Side-chain substitutions in a nanobody against a MerR family regulator

The target was a MerR family transcriptional regulator from Lactobacillales, modelled with this sequence: MIIDIALLKKMSVSIGEAANITGVPIRKLRYWEDKHIIQSVDEGLNKTRKFDYYEIKKIILIKELLDEGYTLEKAAEKVAIRIKNLQEAFDKMEQSQKEEPSSD

The starting nanobody, numbered sequentially rather than by an antibody scheme, was: QVQLVESGGGSVQAGGSLRLSCAASGVTSRIFAMGWFRQAPGKQREFVAAILWFNGRTYYADSVKGRFTITRDNAKNTMYLQMDSLKPEDTAVYYCNAVNLGASADEFGYWGQGTQVTVSS

A model of the two together, with the target as the first chain:
Amino acid sequence: MIIDIALLKKMSVSIGEAANITGVPIRKLRYWEDKHIIQSVDEGLNKTRKFDYYEIKKIILIKELLDEGYTLEKAAEKVAIRIKNLQEAFDKMEQSQKEEPSSD
Amino acid sequence: QVQLVESGGGSVQAGGSLRLSCAASGVTSRIFAMGWFRQAPGKQREFVAAILWFNGRTYYADSVKGRFTITRDNAKNTMYLQMDSLKPEDTAVYYCNAVNLGASADEFGYWGQGTQVTVSS
Repeated sequence: MIIDIALLKKMSVSIGEAANITGVPIRKLRYWEDKHIIQSVDEGLNKTRKFDYYEIKKIILIKELLDEGYTLEKAAEKVAIRIKNLQEAFDKMEQSQKEEPSSD
Repeated sequence: QVQLVESGGGSVQAGGSLRLSCAASGVTSRIFAMGWFRQAPGKQREFVAAILWFNGRTYYADSVKGRFTITRDNAKNTMYLQMDSLKPEDTAVYYCNAVNLGASADEFGYWGQGTQVTVSS
């Protein structure tokens, strides 16, 4: 049993908080965002850039693959598939639909 | 790995108060958020409240807003739920949950064993 998926999307942090949590410098996070590897949403009246749980998890996984020697492009590709599969599995559990295996 | 232990449940009359605690131990440096869920007999488990561990931002189900307060003590790795103005419909087993930022997809989240809260008329 997992925390509400919609709530996880509301649980967001600033780019500075994301950098502190993940250990990835803000400059690199901005670069990854420019390359559409991660994405933020504007939140609140100040249009503050925020990152939800899924994006933070993505950042951590990418950093670990980079530490193992993968290129950024390859790491981002692998992690995007993992995060998509995770999100699809949560959607199926939340809807209580009969399970169909997600393709990668 | 993270272990979660709830305490503070019990019986109280309507209008009363209880305070639940959830202590986290193990590899707690990767906790993203903690929260409370509850399940009454014959019902689905439902969200009650959550707190982002890094910055303390809180979230509440509409049914408990203004009556329940979630807090944290980072030094003790403990989350609290102050429940005031309790109603019979608050009767349930309350579960602590932690959402983790572990390296693998399988290291997503952890649940406690639950603590019973009973509110009588």

All structures and effects on binding described here were computed, and none was measured.

The first candidate put arginine in place of Val99 and glutamine in place of Leu101, both in the nanobody's CDR3. Val99 had rested on target Ile3, Leu8 and Tyr53, and Leu101 on target Tyr53, Ile56 and Ile60. Predicted binding was weaker, and the starting sequence remained the working design. Arg99 hydrogen-bonded to target Tyr53, but the new residues lost target Ile3 and Ile56. Polar side chains probably suited this hydrophobic surface poorly.

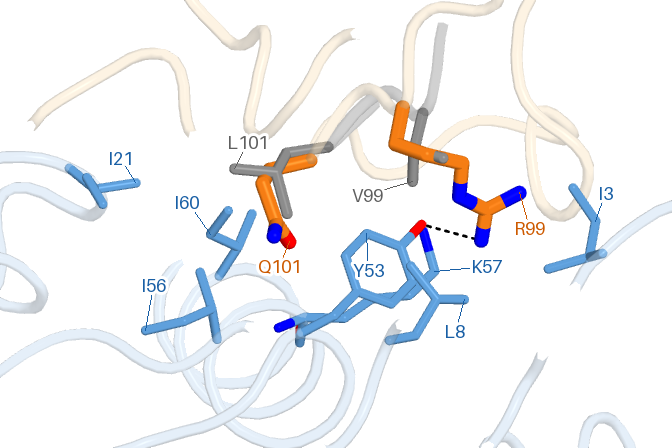
Substitutions to Arg99 and Gln101 near target Leu8, Tyr53 and Ile60, with old side chains gray, new ones orange and target residues blue. Dashes in these pictures mark polar contacts in a single prediction; the description keeps to bonds found in a majority of the models.

Next came leucine in place of Phe32 in CDR1 and threonine in place of Ser104 in CDR3. Phe32 had lain against target Met11 and Tyr53, while Ser104 made a backbone hydrogen bond to target Lys57. The pair weakened predicted binding. The complex could not be modelled reliably, so no contacts explained the loss.

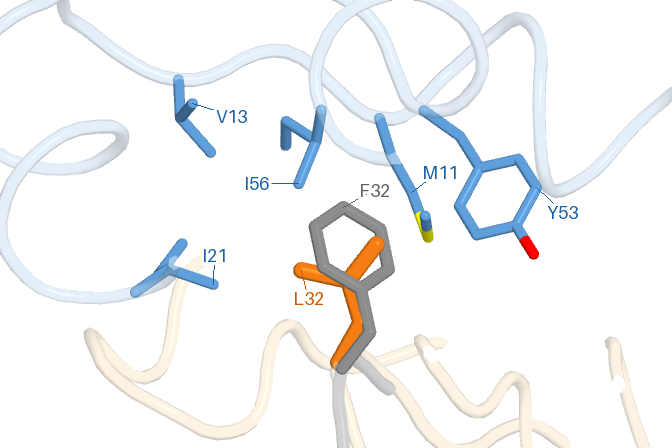
Leucine in place of Phe32, near target Met11 and Tyr53.

The third candidate carried histidine in place of Asn97 and arginine in place of Glu107, CDR3 residues that had only grazed target Ile3 and Lys57, respectively. Predicted binding hardly changed, and neither was kept. His97 settled against target Ile3 and Arg107 found no lasting partner, while polar contacts with target Glu43 and Lys57 disappeared elsewhere, perhaps offsetting the added packing.

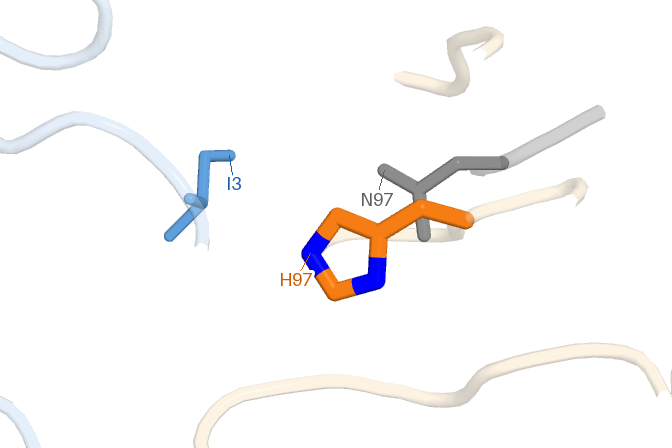
Histidine in place of Asn97, beside target Ile3.

Methionine in place of Val99 was paired with lysine in place of Ala103. The valine had touched target Ile3, Leu8 and Tyr53, and the alanine had brushed target Lys57, Leu61 and Glu64. With predicted binding about level, the working design stood. Met99 met target Leu8 and Met11, and Lys103 reached target Glu64, in what seemed an even exchange of contacts.

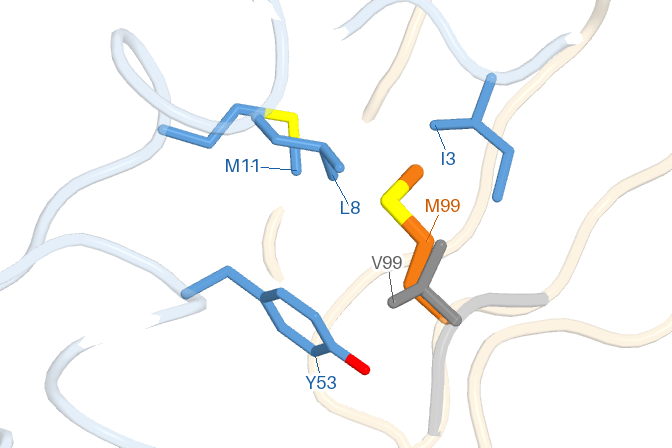
Methionine in place of Val99, among target Ile3, Leu8, Met11 and Tyr53.

The fifth candidate had glycine in place of Arg30, a CDR1 residue lightly touching target Ile60, and tryptophan in place of Asn100, whose backbone bonded to target Tyr53. Predicted binding was similar, and the pair was set aside. Gly30 made no stable contact, but Trp100 preserved the hydrogen bond, presumably because a main-chain bond depends little on the side chain.

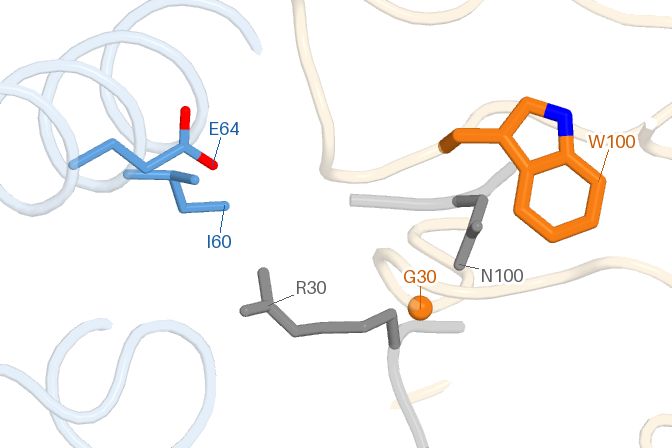
Substitutions to Gly30 and Trp100, with target Ile60 and Glu64.

In CDR2, phenylalanine was tried in place of Leu52, which had contacted target Met11, and alanine in place of Phe54, which had covered target Glu17, Asn20 and Ile21. The result was weaker predicted binding. Phe52 added target Ser12 and Val13, whereas Ala54 retained only target Ile21. Either extra bulk at 52 or lost packing at 54 could have been responsible.

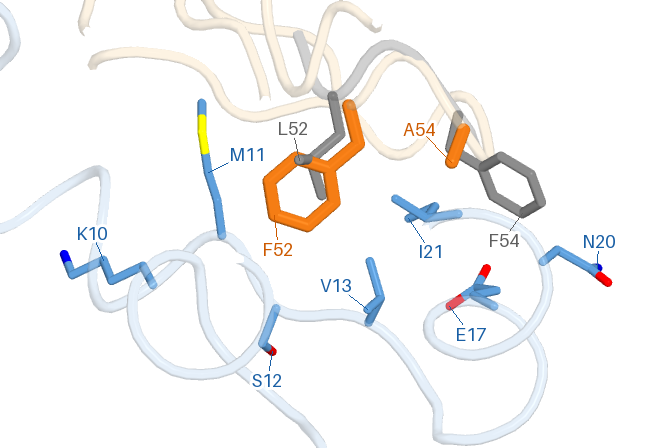
Substitutions to Phe52 and Ala54, near target Met11, Glu17 and Ile21.

The seventh candidate put valine in place of Asn55 in CDR2 and isoleucine in place of Phe108 in CDR3. Asn55 had hydrogen-bonded to target Glu17, and Phe108 had leaned on target Ile2 and Phe90. Predicted binding was stronger, and this became the working design. Val55 still touched target Glu17, and Ile108 kept target Phe90. Although nanobody Phe54 lost its contacts, salt bridges formed from Arg30 to target Glu64 and from Arg57 to target Glu17. The gain may have come from this wider rearrangement.

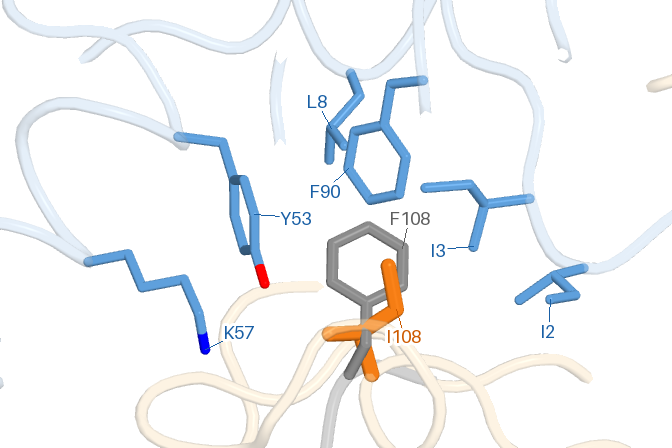
Isoleucine in place of Phe108, near target Ile2 and Phe90.

Isoleucine in place of Phe32 was then combined with phenylalanine in place of Val99. Both old residues had touched target Tyr53, and Phe32 also target Met11. Predicted binding was much weaker, and no dependable model of the complex emerged. This second loss on replacing Phe32 suggested that its ring mattered, though a ring at 99 might also have crowded the site.

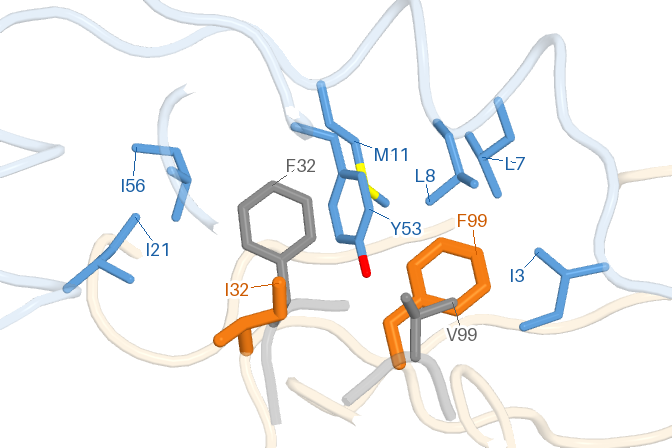
Substitutions to Ile32 and Phe99, near target Leu8, Met11 and Tyr53.

The ninth candidate introduced tyrosine in place of Leu52, which sat on target Met11, and methionine in place of Gly109, a CDR3 residue without a regular partner. Predicted binding weakened sharply, and the nanobody could not be placed with confidence. As with Phe52, an aromatic ring may have been too large, but Met109 could not be excluded as the cause.

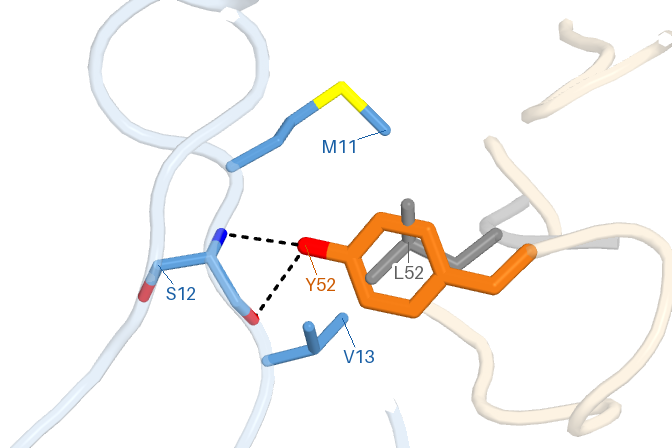
Tyrosine in place of Leu52, beside target Met11, Ser12 and Val13.

Aspartate in place of Ala33, in CDR1, came with isoleucine in place of Val99. The old residues had contacted target Met11 and Tyr53, respectively. This candidate was far weaker in predicted binding, and its position on the target was uncertain. Burying a carboxylate against methionine was a plausible cost, since the charge would lose water without gaining a partner.

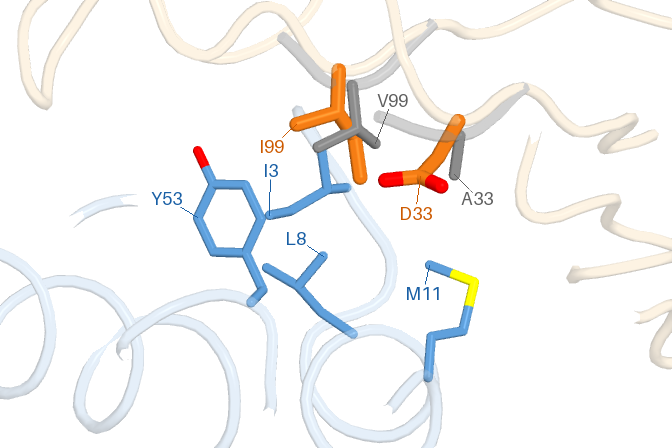
Substitutions to Asp33 and Ile99, overlaid on the earlier design's pose near target Met11 and Tyr53.

The eleventh candidate had serine in place of Asn100, whose backbone bonded to target Tyr53, and restored phenylalanine in place of Ile108, which touched target Phe90. Predicted binding was essentially unchanged, and the working design stayed. Both contacts survived. Unless the two substitutions cancelled, this suggested that the earlier gain owed little to Ile108.

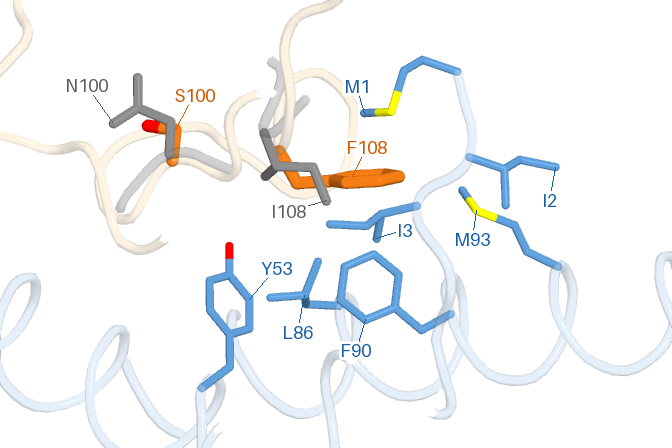
Substitutions to Ser100 and Phe108, with target Tyr53 and Phe90.

Methionine was next put in place of Arg30, the salt-bridge partner of target Glu64, and glutamine in place of Ile108, the neighbour of target Phe90. Predicted binding held steady, and neither was adopted. Met30 lay against target Ile60, while Gln108 hydrogen-bonded to target Tyr53 and Lys57 and touched target Leu86 and Phe90. These contacts may have compensated for the missing salt bridge.

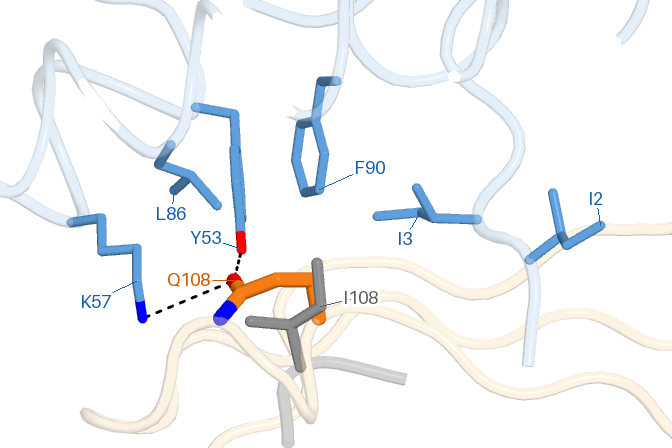
Glutamine in place of Ile108, among target Tyr53, Lys57, Leu86 and Phe90.

The thirteenth candidate carried tyrosine in place of Leu101 and tryptophan in place of Ala103. Leu101 had nestled among target Tyr53, Ile56, Lys57 and Ile60, while Ala103 just reached that lysine. Predicted binding became weaker. Tyr101 gained target Ile21 but left target Tyr53, and Trp103 engaged target Leu61, Glu64 and Arg82. The added contacts apparently did not repay the cost of fitting two large rings into the loop.

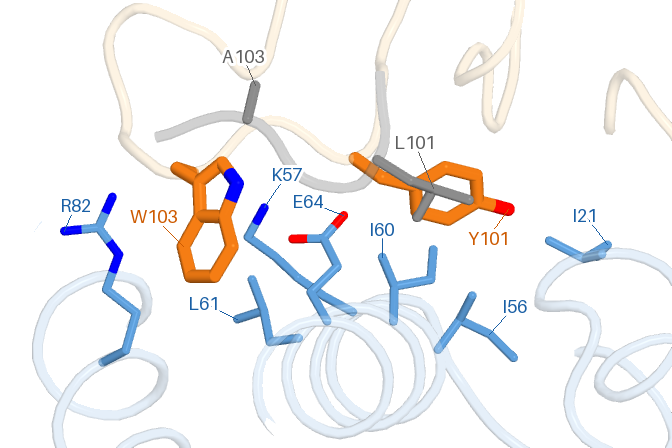
Substitutions to Tyr101 and Trp103, near target Ile21, Ile60, Glu64 and Arg82.

Histidine in place of Arg30 was tested with serine in place of Arg57 in CDR2. Arg30 had paired with target Glu64. Arg57, though close to the like charge of target Lys50, had paired with target Glu17 and bonded to the backbone of target Ser12. Weaker predicted binding followed. Neither new residue held a contact, suggesting that the arginines' reach and charge had been useful.

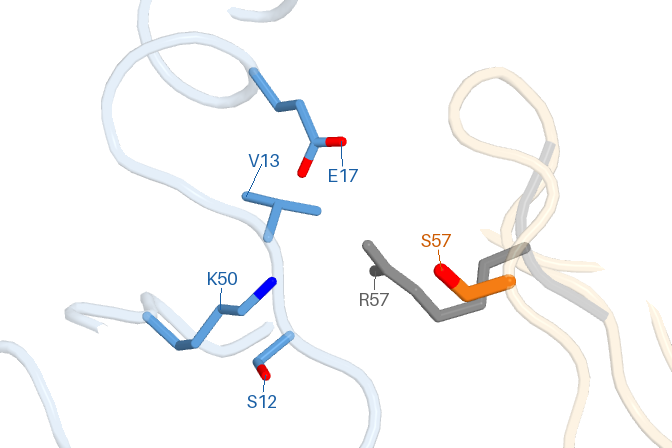
Serine in place of Arg57, near target Ser12, Glu17 and Lys50.

The fifteenth candidate put leucine in place of Tyr59, a CDR2 residue lying on target Leu7 and Met11, and proline in place of Leu101, which met target Tyr53, Ile56, Lys57 and Ile60. Predicted binding was much weaker. Leu59 lost touch with the target. Pro101 kept the leucine's neighbours, but the backbone bond from Asn100 to target Tyr53 vanished. Lost aromatic packing and proline's constraint on the loop were both plausible causes.

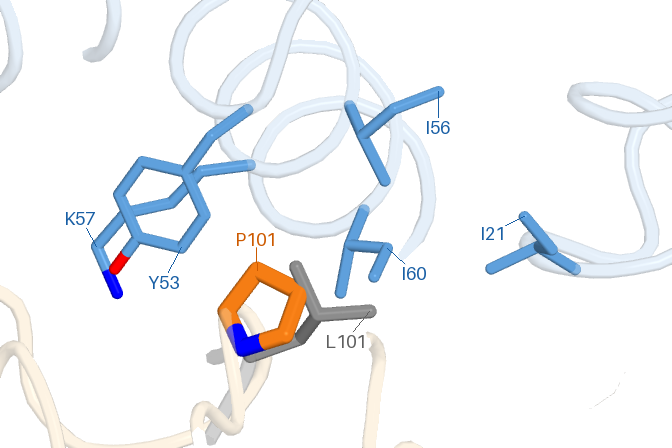
Proline in place of Leu101, among target Tyr53, Ile56, Lys57 and Ile60.

Isoleucine in place of Phe54 accompanied glycine in place of Ala103. By then Phe54 had no persistent contact, and Ala103 only skimmed target Lys57. Predicted binding strengthened, and both entered the working design. Ile54 rested on target Asn20 and Ile21, and Gly103 made a backbone hydrogen bond to target Lys57. Recovered packing, glycine's backbone freedom or both could have helped.

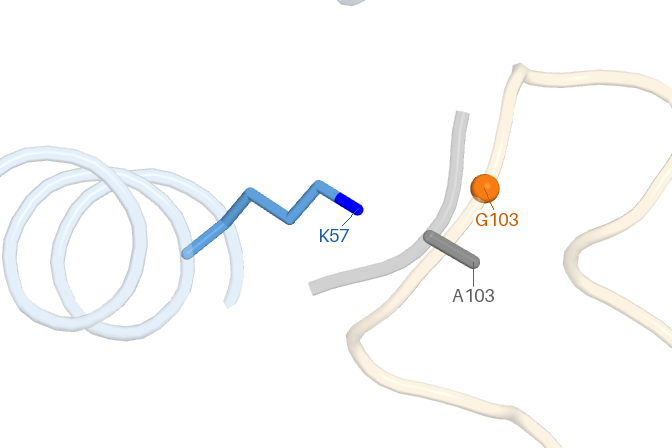
Glycine in place of Ala103, beside target Lys57.

The seventeenth candidate had serine in place of Ala33, which touched target Met11, and isoleucine in place of Val99, which touched target Ile3, Leu8 and Tyr53. It gave stronger predicted binding and was carried forward. Ser33 stayed on target Met11 and Ile99 kept only target Tyr53, so the contacts did not explain the gain. The result did point to Asp33, rather than Ile99, as the likely liability in their earlier pairing.

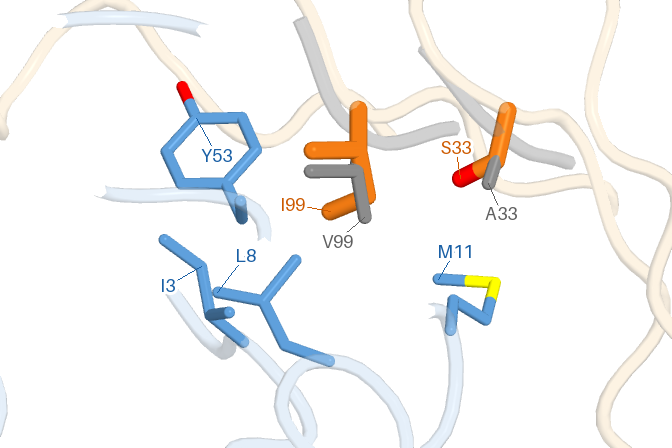
Substitutions to Ser33 and Ile99, near target Met11 and Tyr53.

Serine in place of Asn100 was then joined by valine in place of Gly109. Asn100 had made its backbone bond to target Tyr53, and Gly109 had faintly contacted target Met1 and Ile3. Predicted binding was stronger, and both were retained. Ser100 kept the bond, Val109 packed against target Met1 and Ile3, and Ile99 reached target Leu8. Fuller hydrophobic contact with the target's N-terminus was a likely reason, although neither substitution was tested alone.

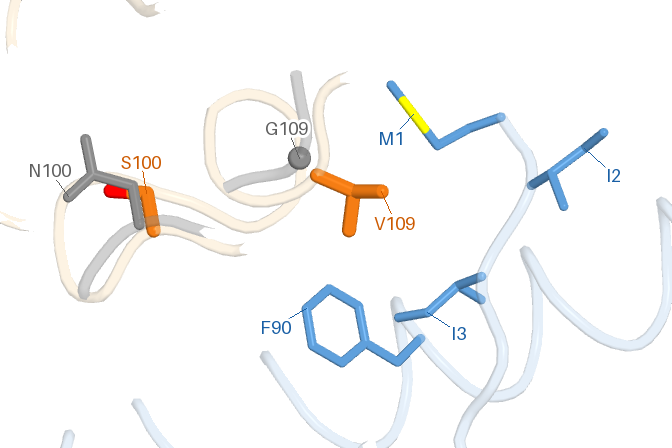
Substitutions to Ser100 and Val109, with target Met1, Ile2, Ile3 and Phe90.

This last candidate was the best overall, with far stronger predicted binding than the starting nanobody and a confidently modelled interface. It carried Ser33, Ile54, Val55, Ile99, Ser100, Gly103, Ile108 and Val109 in the sequence: QVQLVESGGGSVQAGGSLRLSCAASGVTSRIFSMGWFRQAPGKQREFVAAILWIVGRTYYADSVKGRFTITRDNAKNTMYLQMDSLKPEDTAVYYCNAISLGGSADEIVYWGQGTQVTVSS

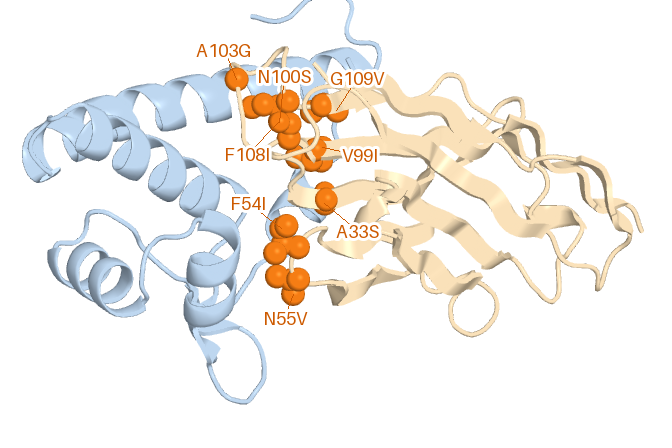
The final complex, with the target pale blue, the nanobody pale orange and side chains that differ from the start as orange spheres.

Taken together, the predictions favored a largely hydrophobic interface. Target Met11 was surrounded by aromatic Phe32 and Tyr59, aliphatic Leu52 and a small, uncharged residue at 33. Aliphatic residues at 99 and 101 covered the target helix from Tyr53 to Ile60, while Ile54 and Val55 met target Ile21. Val109 and the framework residues Phe37, Arg45, Phe47 and Trp111 held the target's N-terminal stretch. Position 108, against target Phe90, accepted varied side chains. Polar support came from backbone bonds at 100, 101 and Gly103 to target Tyr53 and Lys57, and from Arg57 and the seemingly more replaceable Arg30, which faced target Glu17 and Glu64, respectively.

The predictions disfavored aliphatic replacements for Phe32 or Tyr59, aromatic rings at 52, 99 or 101, charge at 33 or 99, glutamine or proline at 101, and removal of Arg30 and Arg57 together. Because every candidate carried two substitutions, each of these preferences remained an inference from paired changes.